Side-chain swaps in a minibinder against a ferredoxin subunit

The target is the ferredoxin subunit of a nitrite reductase or ring-hydroxylating dioxygenase, possibly just one domain of it. Its site is made of loops, and the binder is a three-helix protein of 67 residues.

Target sequence: MSAGQLRLCHRDDIPEGAARGFLPLPDAPRNVIVVNRGGQLHAYMDSCPHYRGGTPMAWRKDAYLDAEGAHIACHAHGALFDIETGACVSGPCLGRKLTRVPLSEAPDGSISVPAQVAGRAARES

Starting binder: GPMPRNMTEIPELMDKLGISEKIISSYEKRFFRFFDKHLKEKMSIAETARKMYKIVLRDHEKRKGKQ

A model of the two together, with the target as the first chain:
Amino acid sequence: MSAGQLRLCHRDDIPEGAARGFLPLPDAPRNVIVVNRGGQLHAYMDSCPHYRGGTPMAWRKDAYLDAEGAHIACHAHGALFDIETGACVSGPCLGRKLTRVPLSEAPDGSISVPAQVAGRAARES
Amino acid sequence: GPMPRNMTEIPELMDKLGISEKIISSYEKRFFRFFDKHLKEKMSIAETARKMYKIVLRDHEKRKGKQ
């Protein structure tokens, strides 16, 4: 692992068509949402853009997709987001996007994220 | 006792206390509104989650006292 990266998960932790939430550090306030679609992993901060506060998007562990598994869903207000782009496609967040998290994948399937992900949102004010 | 640092830890903690799924589900809508309000006031995720969980614990004690 290089400096400035945190190990988040293994690619096998997210089955095809599933979404999972992971904490990048034990004391991080937000999950990183990772979605496996078509064998590709897409990651976003668990922060709904519909209000300035960035509400978490799920009440239950890993419950980040709509019933059909077709979109990322914010269960606070019903917004739906495109899995591949993070762009809102339905609901109160139209014109907004989820905050993408870059992923690094090692040859053994280990997934890492930039260390800034664990604390960046709190330091921008 | 353990305190949550984010919202998705609260249902798991409630389950460990023996709180039923019906009761756990009854908090969802209220607590999304609670989070939204407190984050607009710049309270941290962890502080907000702790406040929510204290409400859960208080309600749980009241339910036990009614038995």

The site includes the target's stretch from Tyr51 to Lys61 and its loops around Pro29 and His75. Every structure here, like every gain or loss in binding, is a computational estimate rather than a measurement. Each trial makes its swaps on the best design so far, initially the starting binder.

1. Does M7V+P11I+E12M strengthen binding to the target? Prediction: No, binding gets much weaker. In the binder's first helix, Met7 lies against target Pro56 and Trp59, and Pro11 against target Trp59 and Arg60, while Glu12 has no steady partner. The variant cannot be placed reliably; branched valine and isoleucine may fit poorly around the tryptophan.

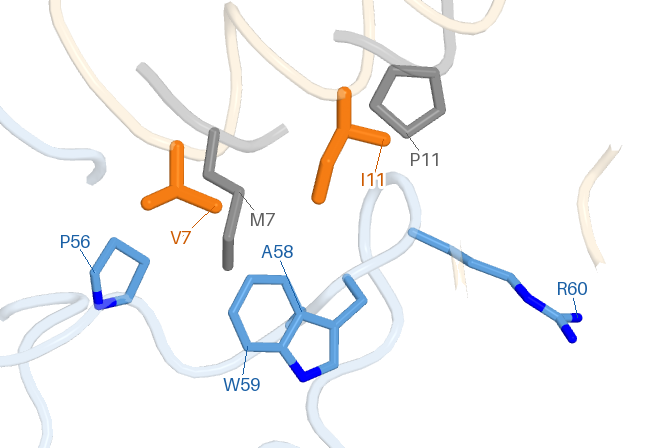
M7V and P11I beside target Pro56, Trp59 and Arg60, with old side chains gray, new ones orange and target residues blue. Each close-up shows one of several predicted models, with close polar atoms joined by dashes; the discussion ignores those that don't recur across predictions.

2. If we make F32R+I45P, do we lose affinity? Prediction: Yes, affinity falls sharply. Binder Phe32, in helix 2, nestles among target Met57, Ala58, Trp59, His75 and Ala76, and binder Ile45 meets target Pro29 and Pro56. No convincing complex forms afterward. Arginine may be costly to bury, and proline may distort helix 3.

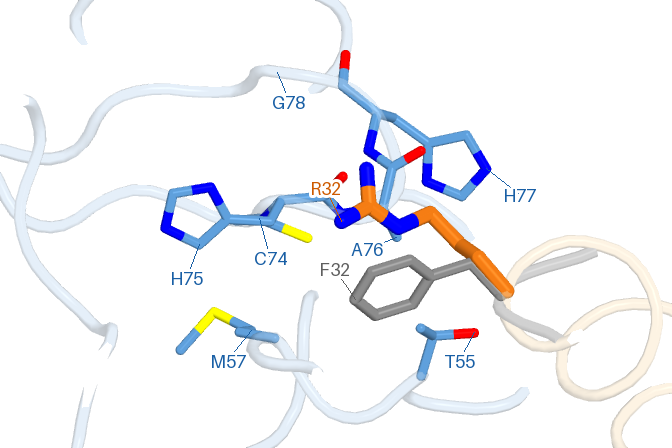
F32R laid onto the earlier design's pose, near target Met57, His75 and Ala76.

3. Does binding survive R5K+T8I+F32N intact? Prediction: No, it weakens greatly. Binder Arg5 originally hydrogen-bonds to the backbone of target Pro26, and binder Thr8 rests on target Arg60. The new contacts are uncertain, but small, polar asparagine probably cannot cover the surface that the binder's Phe32 ring does.

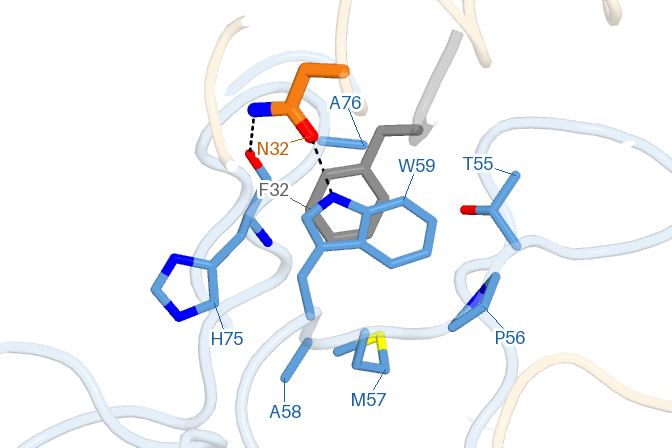
F32N among target Met57, Trp59, His75 and Ala76.

4. Does E28D+K40H tighten binding? Prediction: No, binding gets far weaker. Binder Glu28 and Lys40 lean on target Trp59 and Tyr51 respectively, and the variant finds no dependable position. Charged side chains can pack through their carbon stems, so the shorter replacements may fail to reach these rings.

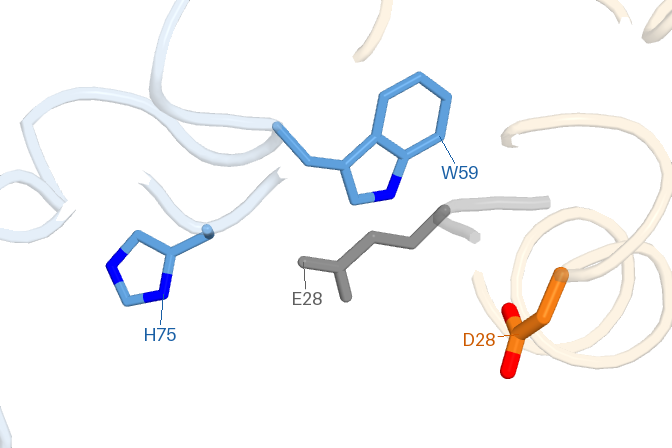
E28D overlaid on the earlier design's pose, with target Trp59 and His75.

5. If we make E9V+P11V+Y27F, do we lose affinity? Prediction: Yes, a great deal. Binder Pro11 and Tyr27 both flank target Trp59, whereas binder Glu9 has no lasting contact. The variant's placement is unresolved. Valine favors helices only weakly, so adding two may disturb helix 1.

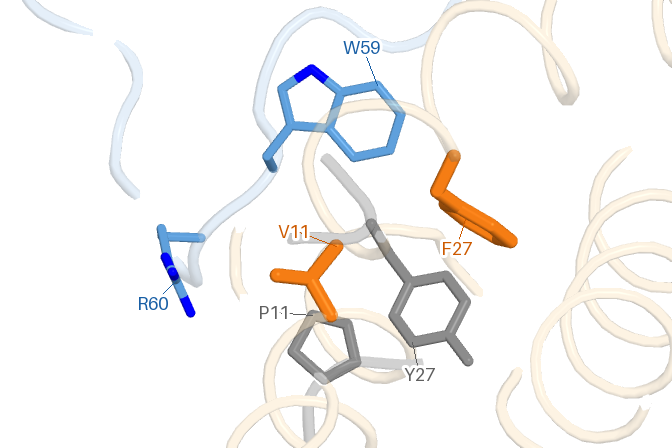
P11V and Y27F next to target Trp59 and Arg60.

6. Does binding come through P11I+F32M+K40V intact? Prediction: No, it weakens severely. The swaps replace binder residues touching target Trp59, Arg60, His75 and Tyr51, among others, and no clear binding mode remains. All the new side chains are hydrophobic, suggesting that shape matters as well as oiliness.

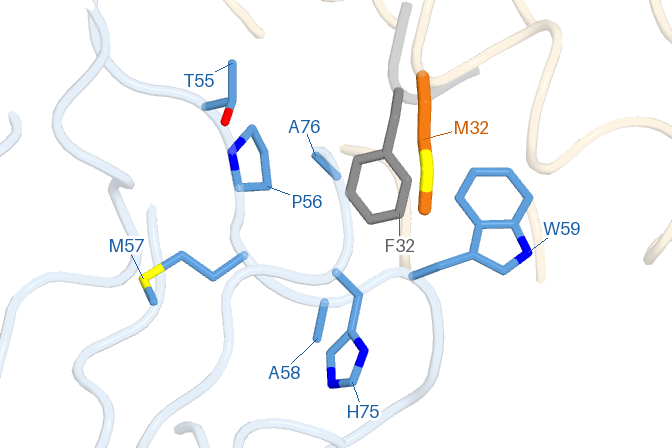
F32M beside target Met57, Trp59, His75 and Ala76.

7. Does E9L+Y27F strengthen binding? Prediction: No, binding gets weaker. Binder Phe27 still lies against target Trp59 without the tyrosine hydroxyl, and binder Leu9 only grazes target Leu23. Elsewhere, binder Phe31 gains target Pro56, but binder Met7 and Phe32 lose target Trp59 and Met57 respectively. That shift in packing may explain the decline.

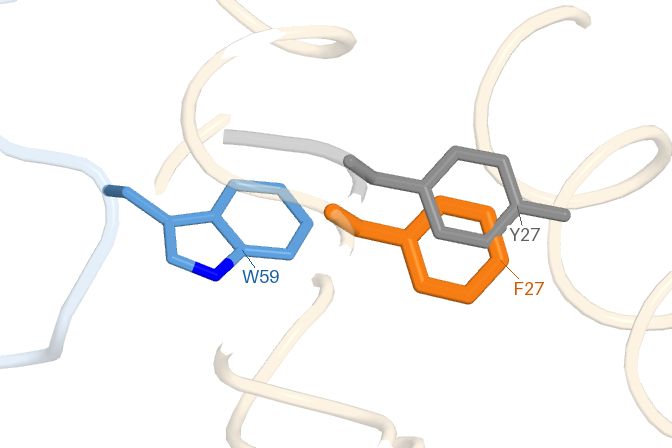
Y27F alongside target Trp59.

8. Do we lose affinity with R5P+F32I? Prediction: Yes, it drops steeply. Proline cannot donate the hydrogen bond that binder Arg5 gives target Pro26, and isoleucine lacks the broad, flat face of binder Phe32. Either could be why the variant has no trustworthy fit.

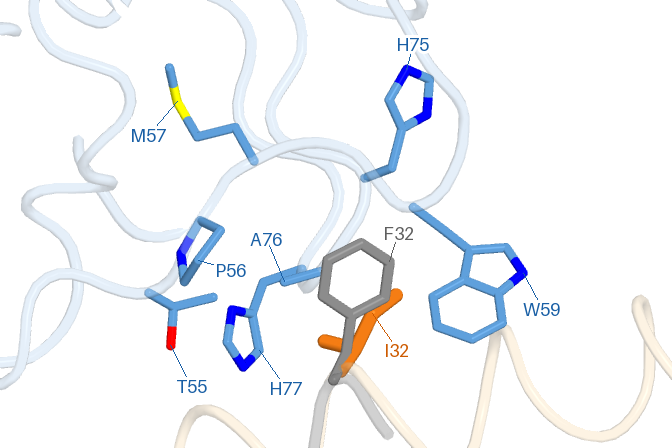
F32I superimposed on the earlier design's pose, near target Met57, Trp59 and His75.

9. Does binding survive P11F+F31L intact? Prediction: No, it is much weaker. Both original binder residues border target Trp59, and the new arrangement is unclear. A bulky ring replacing compact proline could crowd the tryptophan, though leucine's share of the effect cannot be separated.

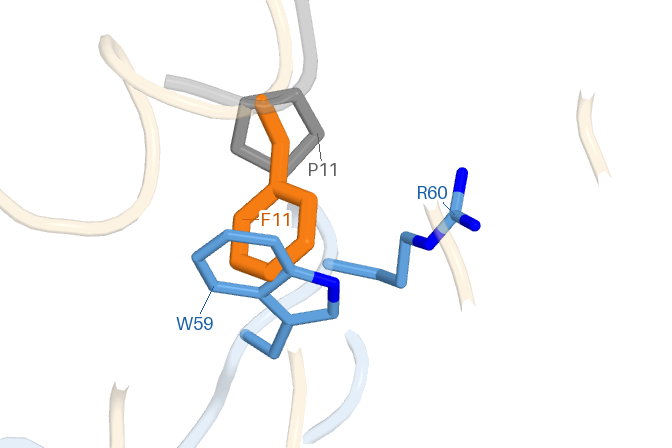
P11F laid onto the earlier design's pose, with target Trp59 and Arg60.

10. Does R5F+N6F make the binder hold more tightly? Prediction: No, far less tightly. In this binder loop, Arg5 bonds to the backbone of target Pro26 and Asn6 brushes target Leu23. The variant is not placed with confidence. Phenylalanine side chains offer no comparable hydrogen bond and may be left exposed.

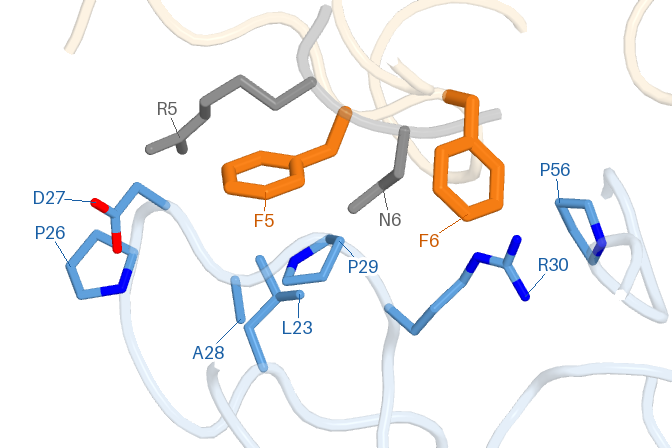
R5F and N6F near target Leu23, Pro26 and Pro29.

11. If we make I24D+E28W+F32M, do we lose affinity? Prediction: Yes, the loss is large. These helix 2 positions all start in contact with target Trp59, and the variant yields no reliable complex. Burying aspartate, accommodating a bulky new tryptophan or giving up the phenyl ring could each contribute.

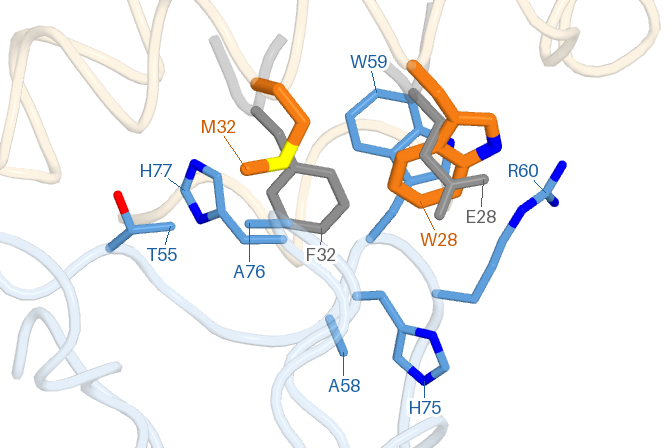
F32M and E28W overlaid on the earlier design's pose, near target Trp59, His75 and Ala76.

12. Does binding withstand T8M+I24Q? Prediction: No, it weakens greatly. Binder Thr8 sits against target Arg60 and binder Ile24 against target Trp59; where their replacements sit is uncertain. Methionine may be too long, and polar glutamine a poor partner for the indole ring.

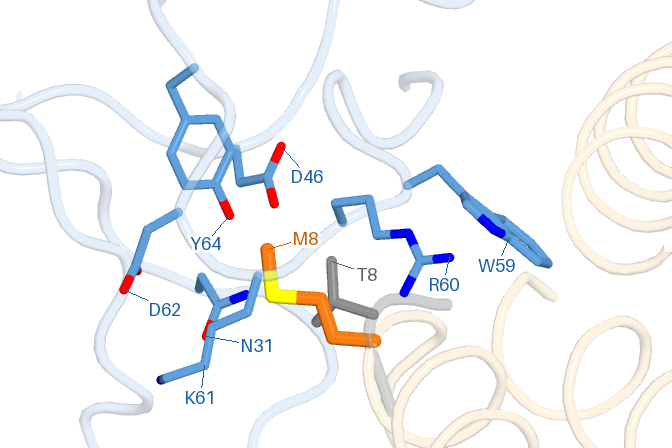
T8M among target Asn31, Arg60, Lys61 and Tyr64.

13. Does E9Q+E12K strengthen binding? Prediction: No, binding gets far weaker. Neither position steadily touches the target before or after, so direct contacts do not explain this. Binder Met7 and Phe32 lose target Trp59, and binder Pro11 loses target Arg60, while other packing appears. Possibly the more positive helix is unwelcome near target Arg60 and Lys61.

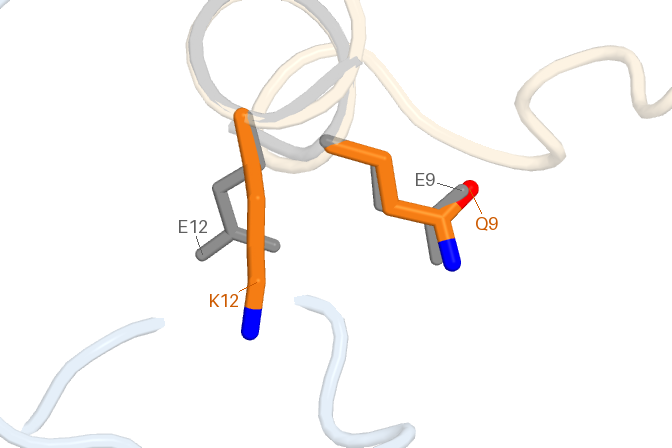
E9Q and E12K, with the old binder laid onto the new pose and no target residue close enough to draw.

14. If we make M7K+F32H, does affinity suffer? Prediction: Yes, it falls heavily. Binder Met7 and Phe32 together cover the target's largely nonpolar stretch from Pro56 to Trp59. No well-defined complex follows, perhaps because charged lysine and polar histidine are harder to withdraw from water.

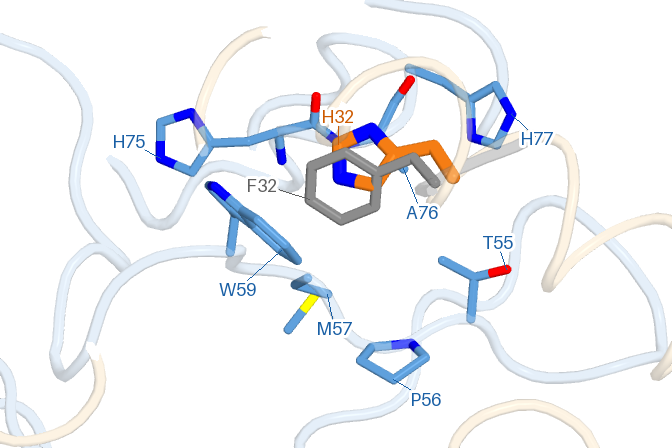
F32H superimposed on the earlier design's pose, near target Met57, Trp59 and His75.

15. Does binding survive S25D+M52F intact? Prediction: Yes, and it improves greatly. The hydrogen bond from binder Ser25 to target Arg60 becomes a salt bridge from Asp25. In helix 3, binder Phe52 reaches target Trp59, where methionine had no steady contact. Binder Phe31 and Phe35 add packing, although binder Met7 and Phe32 lose the tryptophan. Charge pairing and aromatic packing may both help, but neither is tested alone. This becomes the best design so far.

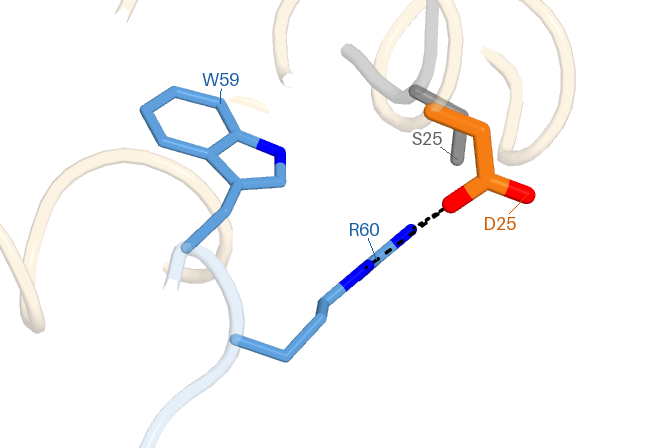
S25D beside target Trp59 and Arg60.

16. Does F31A+K42G+M43V strengthen binding? Prediction: Yes, it does. Binder Ala31 keeps contact with target Trp59 but gives up target Pro56. Binder loop positions 42 and 43 lose backbone hydrogen bonds to target Arg123 and merely skim target Ser125. Among other shifts, binder Met7 regains the tryptophan, binder Arg5 bonds to target Pro26, and binder Thr8 replaces Asn6 in hydrogen-bonding to target Asn31. Smaller side chains may let the binder settle better. These swaps are carried forward too.

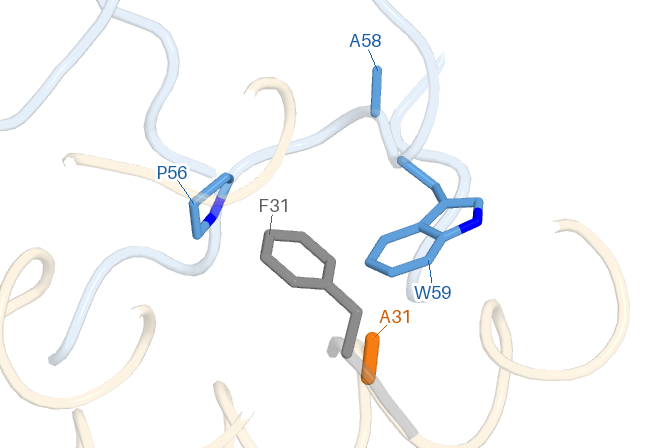
F31A near target Pro56, Ala58 and Trp59.

17. If we make N6R+V43P+I45Y, do we lose affinity? Prediction: Yes, affinity falls. Binder Arg6 engages target Leu23 and Asn31, which asparagine only brushed, and binder Tyr45 adds target Pro56, while binder Pro43 has no steady partner. However, hydrogen bonds from binder Asp36 and Lys40 to target His77 and Arg52 disappear, which may outweigh the gains.

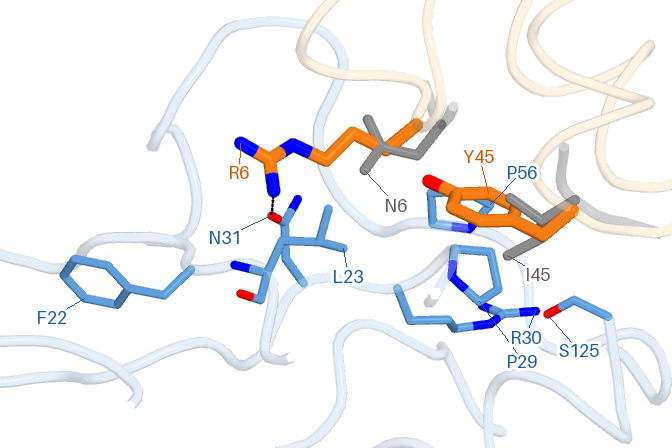
I45Y and N6R with target Leu23, Pro29, Asn31 and Pro56.

The best design overall comes from trial 16. It carries S25D+F31A+K42G+M43V+M52F and is predicted to bind far better than the start.

Final binder: GPMPRNMTEIPELMDKLGISEKIIDSYEKRAFRFFDKHLKEGVSIAETARKFYKIVLRDHEKRKGKQ

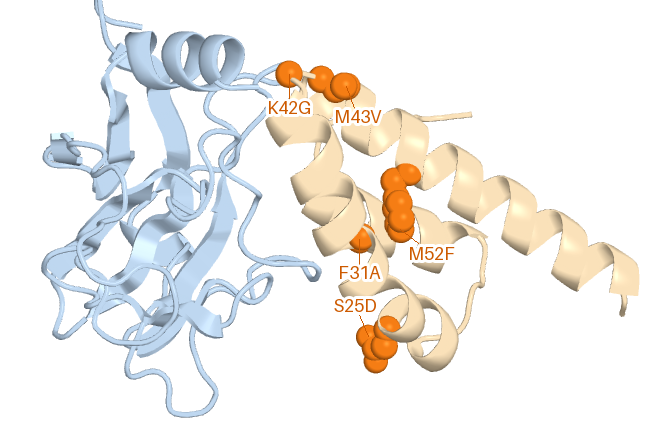
The whole final complex, with the target pale blue, the binder pale orange and side chains that differ from the start as orange spheres.

What does this target want from a binder? The predictions favor enclosing target Trp59 with mostly nonpolar side chains: binder Met7, Ile10, Pro11, Met14, Ile24, Tyr27, a small Ala31 and an aromatic Phe52, joined by the long Glu28. They favor acidic binder residues at 21 and 25 for target Arg60, and phenylalanine at binder position 32 beside target His75 and Ala76. Binder Arg5, Thr8, Asp36 and Lys40 supply the surrounding hydrogen bonds.

The predictions disfavor variants that replace binder Phe32 or Pro11, put polar side chains at binder positions 7 or 24, or remove the glutamates of helix 1. Because every trial combines swaps, these preferences for individual positions remain inferences.